# Designing a minibinder for hydroxymyristoyl-ACP dehydratase

The target is hydroxymyristoyl-ACP dehydratase from Saprospiraceae.

Target sequence: MLKDDFFFITHFLQKESNILLFEIKLNKDHEIFDGHFPDFPIVPGVFTLQMIKELTEYHLNLSMNVISINKLKFLTPINPNEHINLQVEINYTFSESEVYINTASIFSGQITFFKLNKAVYKY

Starting binder sequence: MTKEELIKLLKEYVDAFKATDDKERKKELYRKINEVLYELSEVSDDIDSYFFELFGGVLWEGYKLFQ

Co-folded model of the target and the binder:
């Protein structure tokens, strides 16, 4: 679980019934950043999807497993030395056994690092 | 590199990651897998062929190596 080890929730706002906005802080001292270009640490791309999953699970108080991903895009590498605080916006819907992430993004101000469209999870 | 070349490279790194017991080699391969993933996302929106390998076993085994 990345939550409370790799990243920490610092603020939460439910913008609409189905739109969540988290603020998170990265653990820049995490060992994952060691030994690879010390001046340019990069959040592993696979972590961005996992963080969105964990934030959604936290909000819904459930555990879920990915079924499919329609589209994802790594727009800009996340360097915690430059951007330690991030915003995560999640637009989701919820049915009897599935959670749909219609869109999600990880950004800081006007810089978008990651976008996700149409992910499906079962719980 | 083309989408096909990047997919082939990703496959090779994932196979090598699974084939070695050397922790430092696994760490190196984990970083390369993520670099290729970034590059692949620039030329393709679809990574389904390697999704479960990346976001299941490779994700968590890689994360544990850095604990």
């Amino acid at each position: 679980m990345l939550k409370d080890d790799f990243f920490f929730i610092t603020h939460f706002l439910q913008k609409e019934s189905n739109i969540l906005l988290f603020e998170i802080k990265l653990n820049k001292d995490h060992e994952i950043f060691d030994g690879h270009f010390p001046d340019f640490p990069i959040v592993p791309g696979v972590f961005t999807l996992q963080m969105i999953k964990e934030l959604t699970e936290y909000h819904l108080n459930l555990s879920m497993n990915v079924i499919s991903i329609n589209k994802l895009k790594f727009l800009t590498p996340i360097n915690p030395n430059e951007h330690i605080n991030l915003q995560v916006e999640i637009n989701y819907t919820f049915s009897e056994s599935e959670v749909y992430i219609n869109t999600a993004s990880i950004f800081s101000g006007q810089i978008t690092f990651f976008k996700l469209n149409k992910a499906v999870y079962k719980y | 590199m083309t989408k096909e070349e990047l997919i082939k490279l990703l496959k090779e790194y994932v196979d090598a990651f699974k084939a070695t017991d050397d922790k430092e080699r696994k760490k190196e391969l984990y970083r390369k897998i993520n670099e290729v993933l970034y590059e692949l996302s620039e030329v393709s929106d679809d990574i389904d062929s390697y999704f479960f390998e990346l976001f299941g076993g490779v994700l968590w085994e890689g994360y544990k190596l850095f604990q």

Every structure and every shift in binding described here is a computed prediction, not a measurement.

## Design 1

What happens when the starting binder takes Y38->F, S41->N, D46->E and W60->E?

Result: The modelled interface improves, and this becomes the best design so far.

In binder helix 2, F38 lacks the hydroxyl that bonded to the backbone of target V43. Its ring stays on target F74 and trades P77 for I42, P44 and G45. Binder N41 keeps the serine's contacts, while the longer E46, in the following loop, gains a salt bridge to target K71. In helix 3, position 60 leaves target M1 and Q50 to hydrogen-bond with the V66 backbone. The whole binder also shifts, so no single change can take the credit.

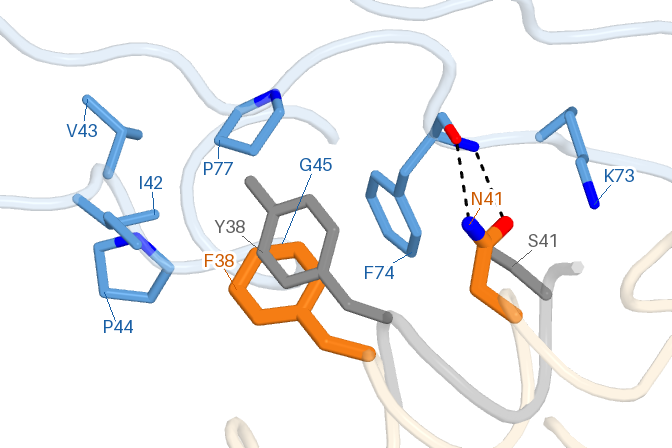
Y38->F and S41->N near target I42, P44, K73 and F74, with old side chains gray, new ones orange and target residues blue. The close-ups each come from a single predicted structure, whose polar contacts are dashed; the text goes by what most predictions agree on, which may be fewer bonds.

## Design 2

How does the binder respond to E35->Y, L37->N, F38->S and E60->L?

Result: It underperforms badly in silico, and the changes are dropped.

The binder can no longer be placed reliably, so its new contacts are unknown. Previously, its L37 and F38 both lay against target G45 and F74. Small polar side chains probably cover that nonpolar patch poorly, though the changes at 35 and 60 may also contribute.

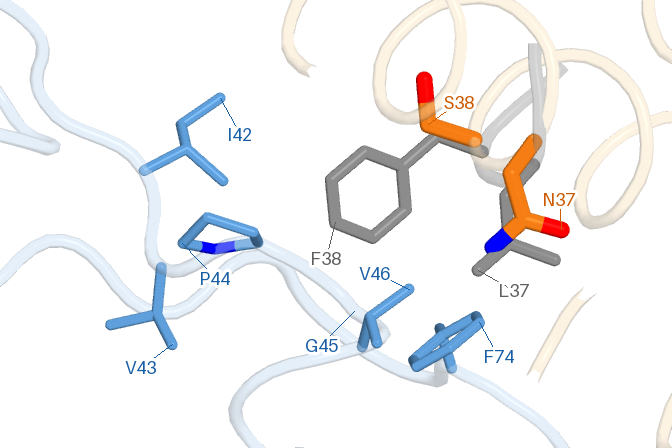
F38->S and L37->N, overlaid on the earlier binding pose, near target I42, P44, G45 and F74.

## Design 3

What do N41->D, I47->V and Y63->H do together?

Result: The calculation disfavors them, and design 1 stays in place.

Binder D41 adds a salt bridge to target K73, but the shorter V47 loses target F74 while holding on to L72. In helix 3, H63 keeps the hydrogen bond to target Q50 and loses touch with M1. The cost cannot be pinned on one change, but a new charge pair evidently does not guarantee a better design.

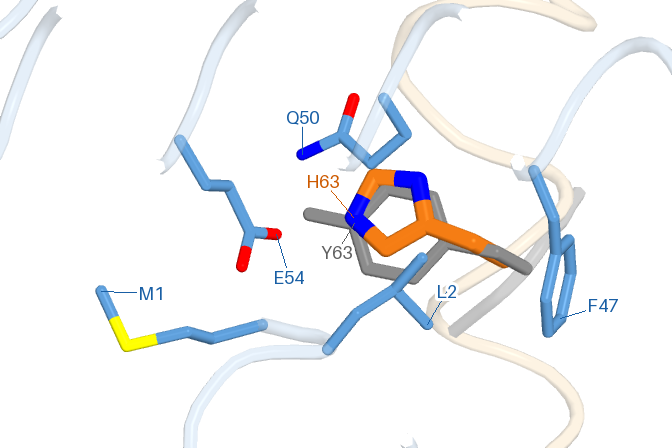
Y63->H beside target M1, L2, F47 and Q50.

## Design 4

What if N41->S alone restores the starting serine?

Result: The modelled interface deteriorates, so N41 is retained.

At this spot in binder helix 2, either residue hydrogen-bonds to the backbone of target F74 and, through its own backbone, to K73. Serine, however, no longer rests against K73, and binder L37 loses target G45. The longer amide may fill this polar site more fully.

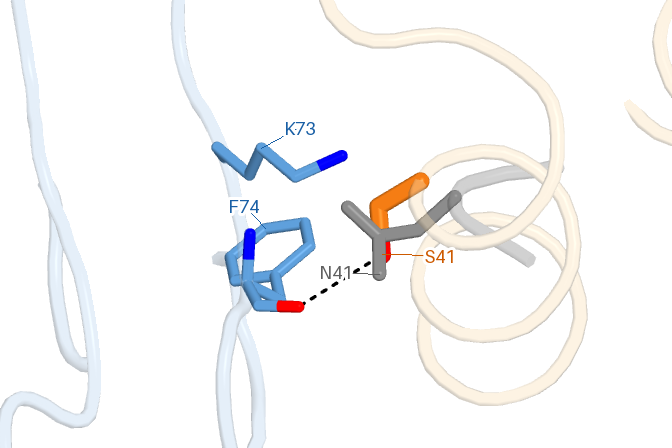
N41->S beside target K73 and F74.

## Design 5

How does N41->S fare when paired with E60->L?

Result: The pair is strongly disfavored by the calculation and is discarded.

Binder L60 only grazes target Q50, whereas glutamate bonded to the V66 backbone. The binder shifts, and its S41 loses the hydrogen bond to target F74. Since the setback exceeds that of serine alone, leucine probably adds a cost, perhaps because its side chain can make no polar contact.

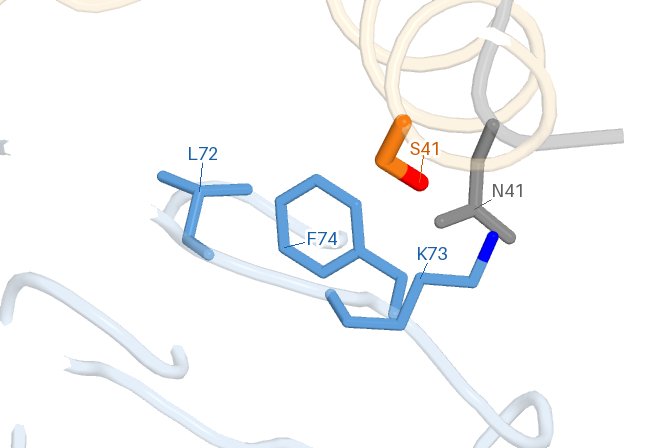
N41->S near target L72, K73 and F74.

## Design 6

What follows from E35->P and F66->Q?

Result: The modelled interface deteriorates sharply, and neither change is kept.

No dependable binding arrangement emerges. Binder E35 hardly reached target H36, but proline lacks a backbone NH and may disrupt helix 2. Near the end of helix 3, glutamine replaces a ring that lay against target E31 and I32. Either change could be responsible.

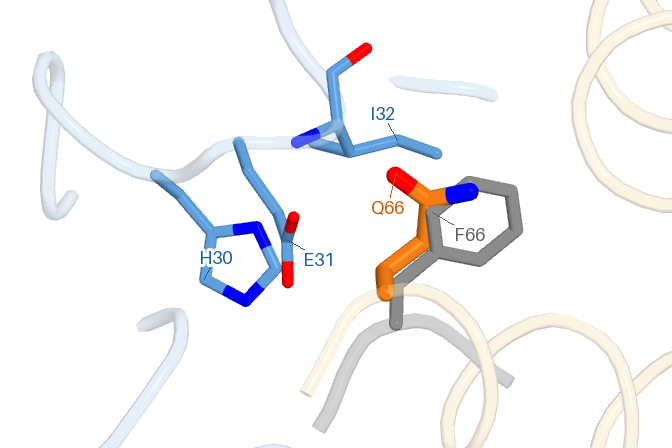
F66->Q with target H30, E31 and I32.

## Design 7

What is the effect of F38->D with Y63->L?

Result: This design underperforms in silico by a wide margin and is set aside.

Binder D38 hydrogen-bonds to target H36 but abandons I42, P44, G45 and F74. Binder L63 still meets target L2, F47 and Q50, though it loses M1 and the hydrogen bond to Q50. Position 38 is the likelier cause, since a short, charged group is a poor substitute for a ring on a nonpolar surface.

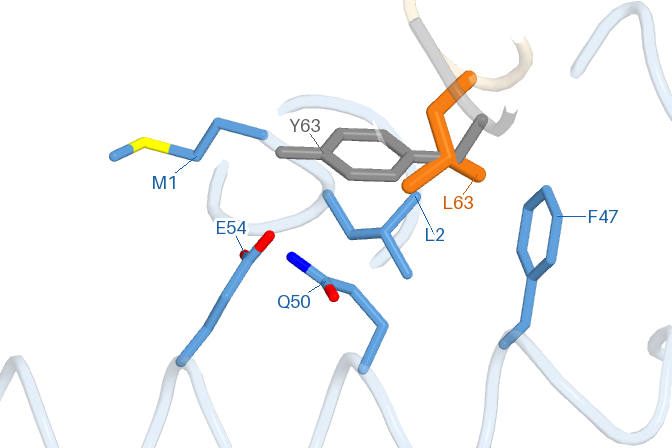
Y63->L among target M1, L2, F47 and Q50.

## Design 8

How do F38->Y and L59->S compare with the best design so far?

Result: They are heavily disfavored by the calculation, so design 1 stands.

Binder Y38 regains its hydrogen bond to the backbone of target V43 but loses P44. In helix 3, S59 only brushes target V46, where leucine sat snugly. Lost hydrophobic packing is a plausible reason, although the two changes are not separated here.

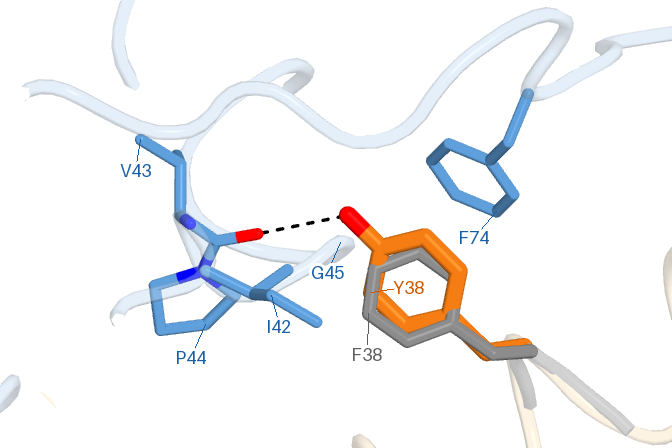
F38->Y with target I42, V43, P44, G45 and F74.

## Design 9

What comes of three hydrophobic swaps, I47->L, L59->I and F66->L?

Result: The modelled interface deteriorates greatly, and the set is rejected.

The complex is too uncertain for new contacts to be read. Beforehand, binder I47 touched target L72 and F74, binder L59 touched target V46, and binder F66 touched target E31 and I32. All three positions remain nonpolar, which suggests that shape matters for at least one.

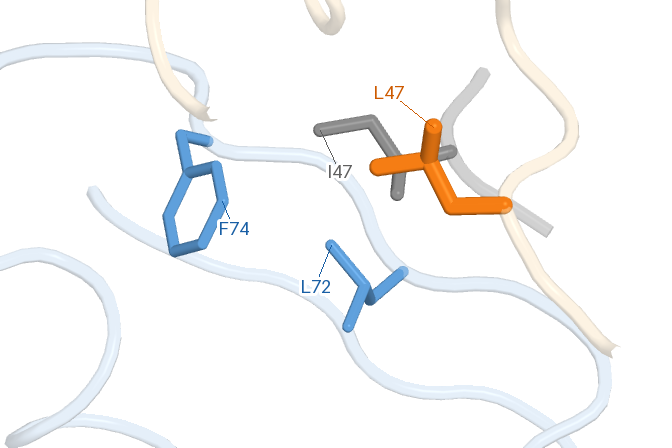
I47->L beside target L72 and F74.

## Design 10

Where do K18->N, E35->K and L59->I lead?

Result: The combination outperforms design 1 in silico and is carried forward.

Binder K35 now lies against target F37, where glutamate only skimmed H36; lysine's long hydrocarbon stem may suit an aromatic neighbor. Binder F38 also picks up target H36. Binder I59 meets target V46 as leucine did, and position 18 in helix 1 has no lasting contact. The contacts point toward K35, but its effect is not isolated.

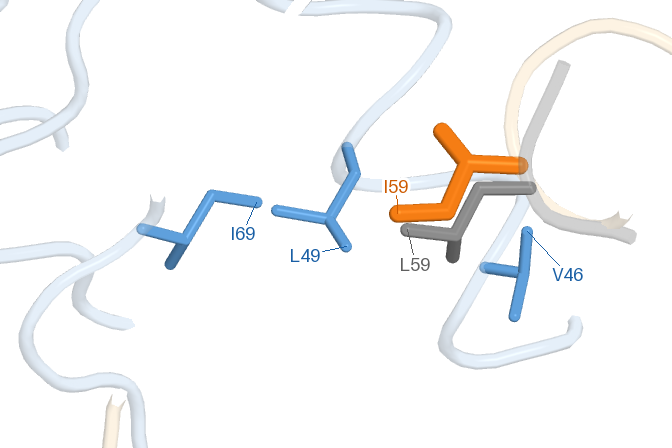
L59->I near target V46, L49 and I69.

## Design 11

What happens with R31->H and D45->G?

Result: The calculation favors the pair, making this the best design so far.

In helix 2, H31 touches target I32 as well as G35, perhaps because a compact ring fits there better than a long arginine. Loop position 45 remains on the fringe of target K73, which now contacts binder E46 instead of N41. Glycine's flexibility may let the loop resettle, so either change could explain the gain.

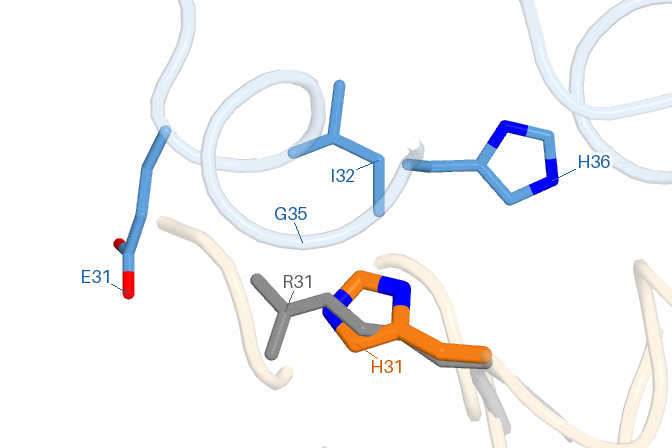
R31->H beside target E31, I32, G35 and H36.

## Design 12

What does G56->K do on its own?

Result: The modelled interface improves, and K56 is kept.

Glycine had no lasting contact from this position in helix 3. Lysine reaches target V66 and hydrogen-bonds to the I67 backbone, while binder F52 and F55 gain contacts with target L49 and V46, respectively. The benefit belongs to this one change, and may reflect both its reach and lysine's greater preference for helices.

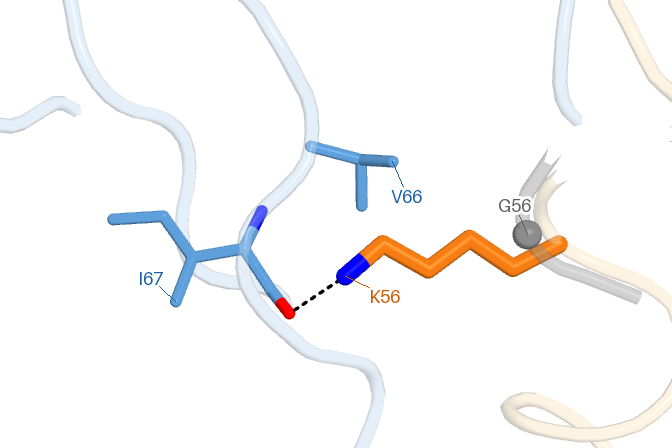
G56->K beside target V66 and I67.

## Design 13

How does the binder fare with Y63->A?

Result: Predicted binding is about the same, and design 12 remains the best so far.

Alanine still touches target L2 and Q50 but gives up M1 and F47. Elsewhere, binder N34 regains its hydrogen bond to the backbone of target V46, and binder Q67 loses its bond to target D5. Either the ring contributes less than its contacts suggest, or other adjustments offset its loss.

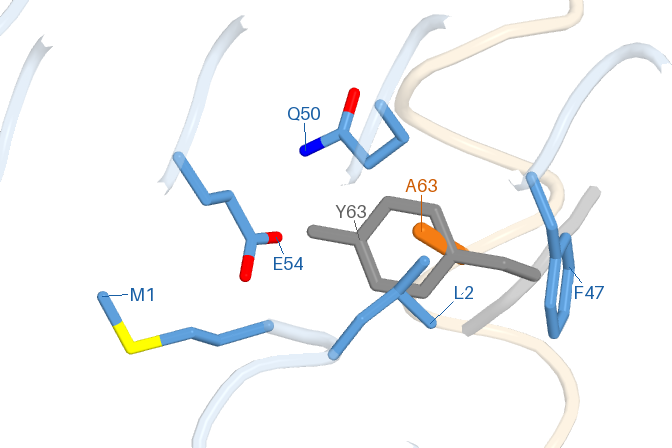
Y63->A with target M1, L2, F47 and Q50.

## Design 14

What if Y50->K accompanies Y63->A?

Result: The calculation has no clear preference, so neither is adopted.

Binder position 50, early in helix 3, makes no persistent target contact as tyrosine or lysine, which may explain its tolerance. Binder A63 again keeps only target L2 and Q50.

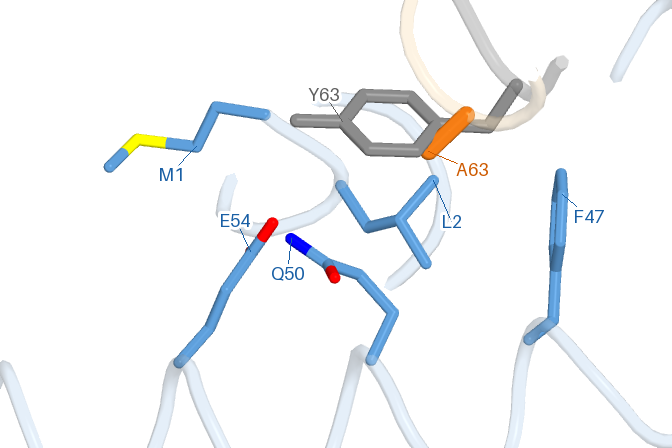
Y63->A near target L2, F47, Q50 and E54.

## Design 15

What is the effect of H31->F alone?

Result: The modelled interface holds level, and H31 stays.

Binder F31 retains target I32 and G35 and adds H36, without a clear benefit. This surface appears to accept either flat ring, so histidine's polar nitrogens are probably not essential.

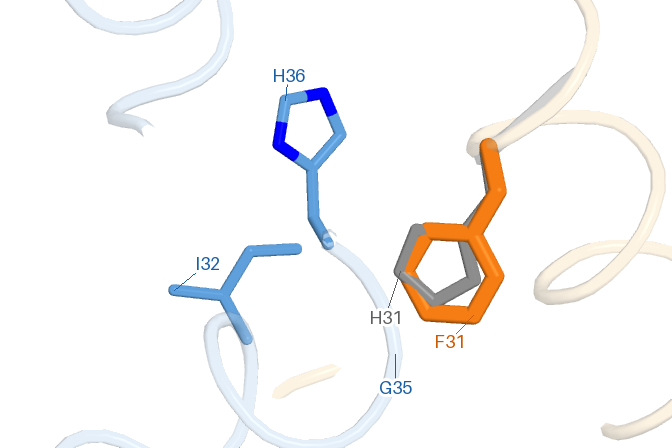
H31->F beside target I32, G35 and H36.

## Design 16

How do H31->F and Y63->A behave in combination?

Result: They roughly match design 12 in silico and are not taken forward.

Each repeats its earlier contacts: binder F31 with target I32, G35 and H36, and binder A63 with target L2 and Q50. Two changes that are neutral separately show no sign of helping each other.

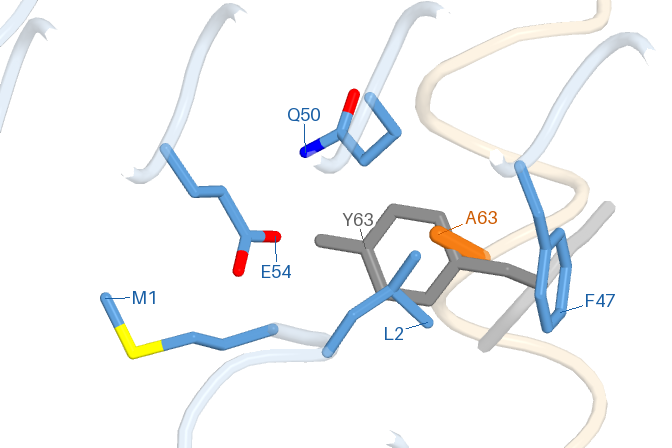
Y63->A among target M1, L2, F47 and Q50.

## Design 17

What about E12->K, L40->I and Y63->A?

Result: The set is neither favored nor disfavored, leaving design 12 in place.

Binder positions 12, in helix 1, and 40, in helix 2, form no stable target contact before or after, which may be why even a charge reversal passes unnoticed. Binder A63 shows the same reduced footprint on target L2 and Q50.

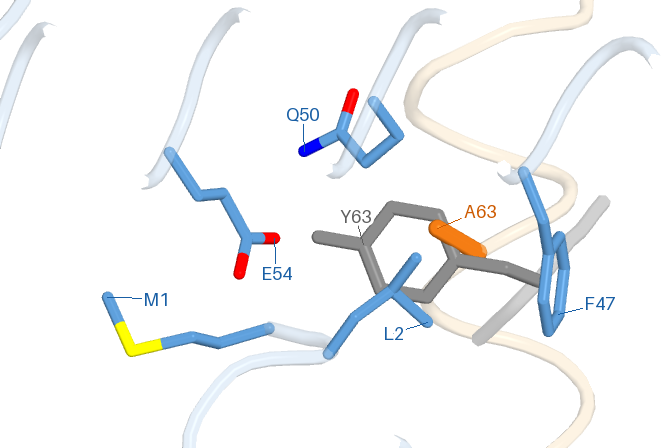
Y63->A beside target M1, L2, F47, Q50 and E54.

## Design 18

What follows from I47->V, K56->D, E60->Q and Q67->L?

Result: The design underperforms in silico, and all four changes are dropped.

Binder D56 scarcely reaches target V66 and loses the bond to the I67 backbone. Binder Q60 touches target V66 but lacks the salt bridge that glutamate makes to target K53 in design 12. The terminal L67 gives up hydrogen bonds to target M1 and D5, while binder V47 preserves the contacts with target L72. The lost polar links are a likely cause, though their shares are unknown.

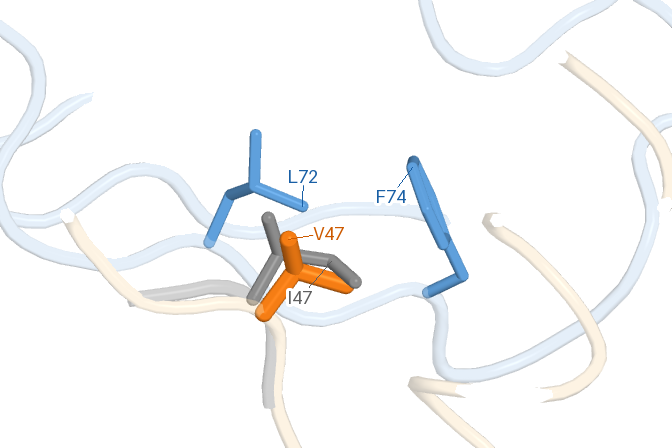
I47->V beside target L72 and F74.

## Design 19

How do Y30->F and L40->I compare with the best design so far?

Result: The pair is favored by the calculation, and both changes are kept.

In helix 2, F30 retains target I32, V46 and F47 and adds P44. Nearby, binder N34 regains hydrogen bonds to the backbone of target G45 and V46, although binder K56 loses its bond to target I67. Removing the hydroxyl may help the ring settle on this nonpolar patch. Binder I40 has no steady contact, but an indirect contribution cannot be excluded.

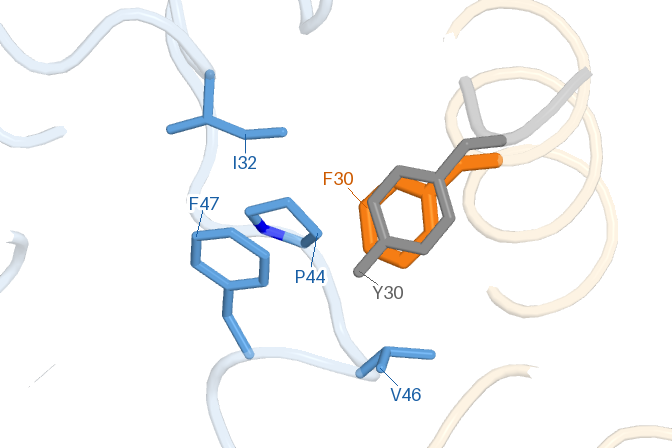
Y30->F among target I32, P44, V46 and F47.

## What this target wants from a binder

Design 19 is the best overall. It far outperforms the starting binder in silico, and its interface is predicted with confidence.

Final binder sequence: MTKEELIKLLKEYVDAFNATDDKERKKELFHKINKVLFEINEVSGEIDSYFFELFKGVIEEGYKLFQ

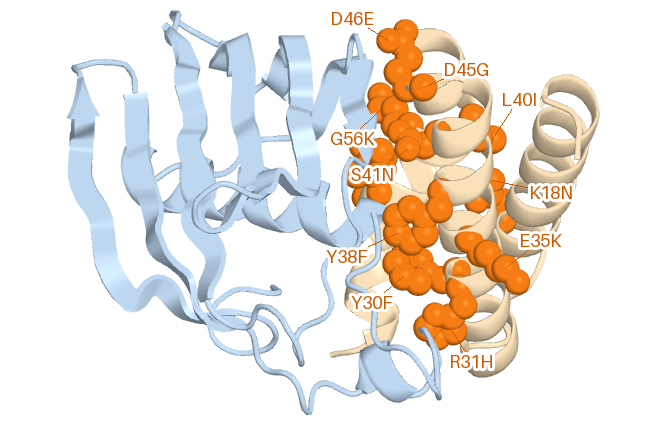
The final complex, with the target pale blue, the binder pale orange and side chains that differ from the start as orange spheres.

In binder helix 2, the predictions favor designs with nonpolar rings at 30 and 38, covering the target surface around I32, P44 and F74. Amides at binder 34 and 41 hydrogen-bond to the target backbone, with asparagine preferred over serine at 41. Histidine and phenylalanine serve about equally at 31, and lysine at 35 lies against target F37.

In and just after the loop, binder I47 and S49 pair backbone to backbone with target L72 and N70, while the acidic E46 sits by target K71 and K73. In helix 3, the favored designs keep hydrophobic residues at 52, 55 and 59 against the target's V46, L49 and V66 region, and a ring at 66 against target I32. They also carry lysine rather than glycine at 56, and glutamate at 60. Binder position 63 tolerates alanine despite its contacts.

The predictions disfavor designs with small polar residues at binder 37, 38 or 59, proline within helix 2, replacements for I47 or F66, or lost polar links at 56, 60 and 67. These warnings come from combined changes, so they are less certain than the single-change lessons at 41 and 56.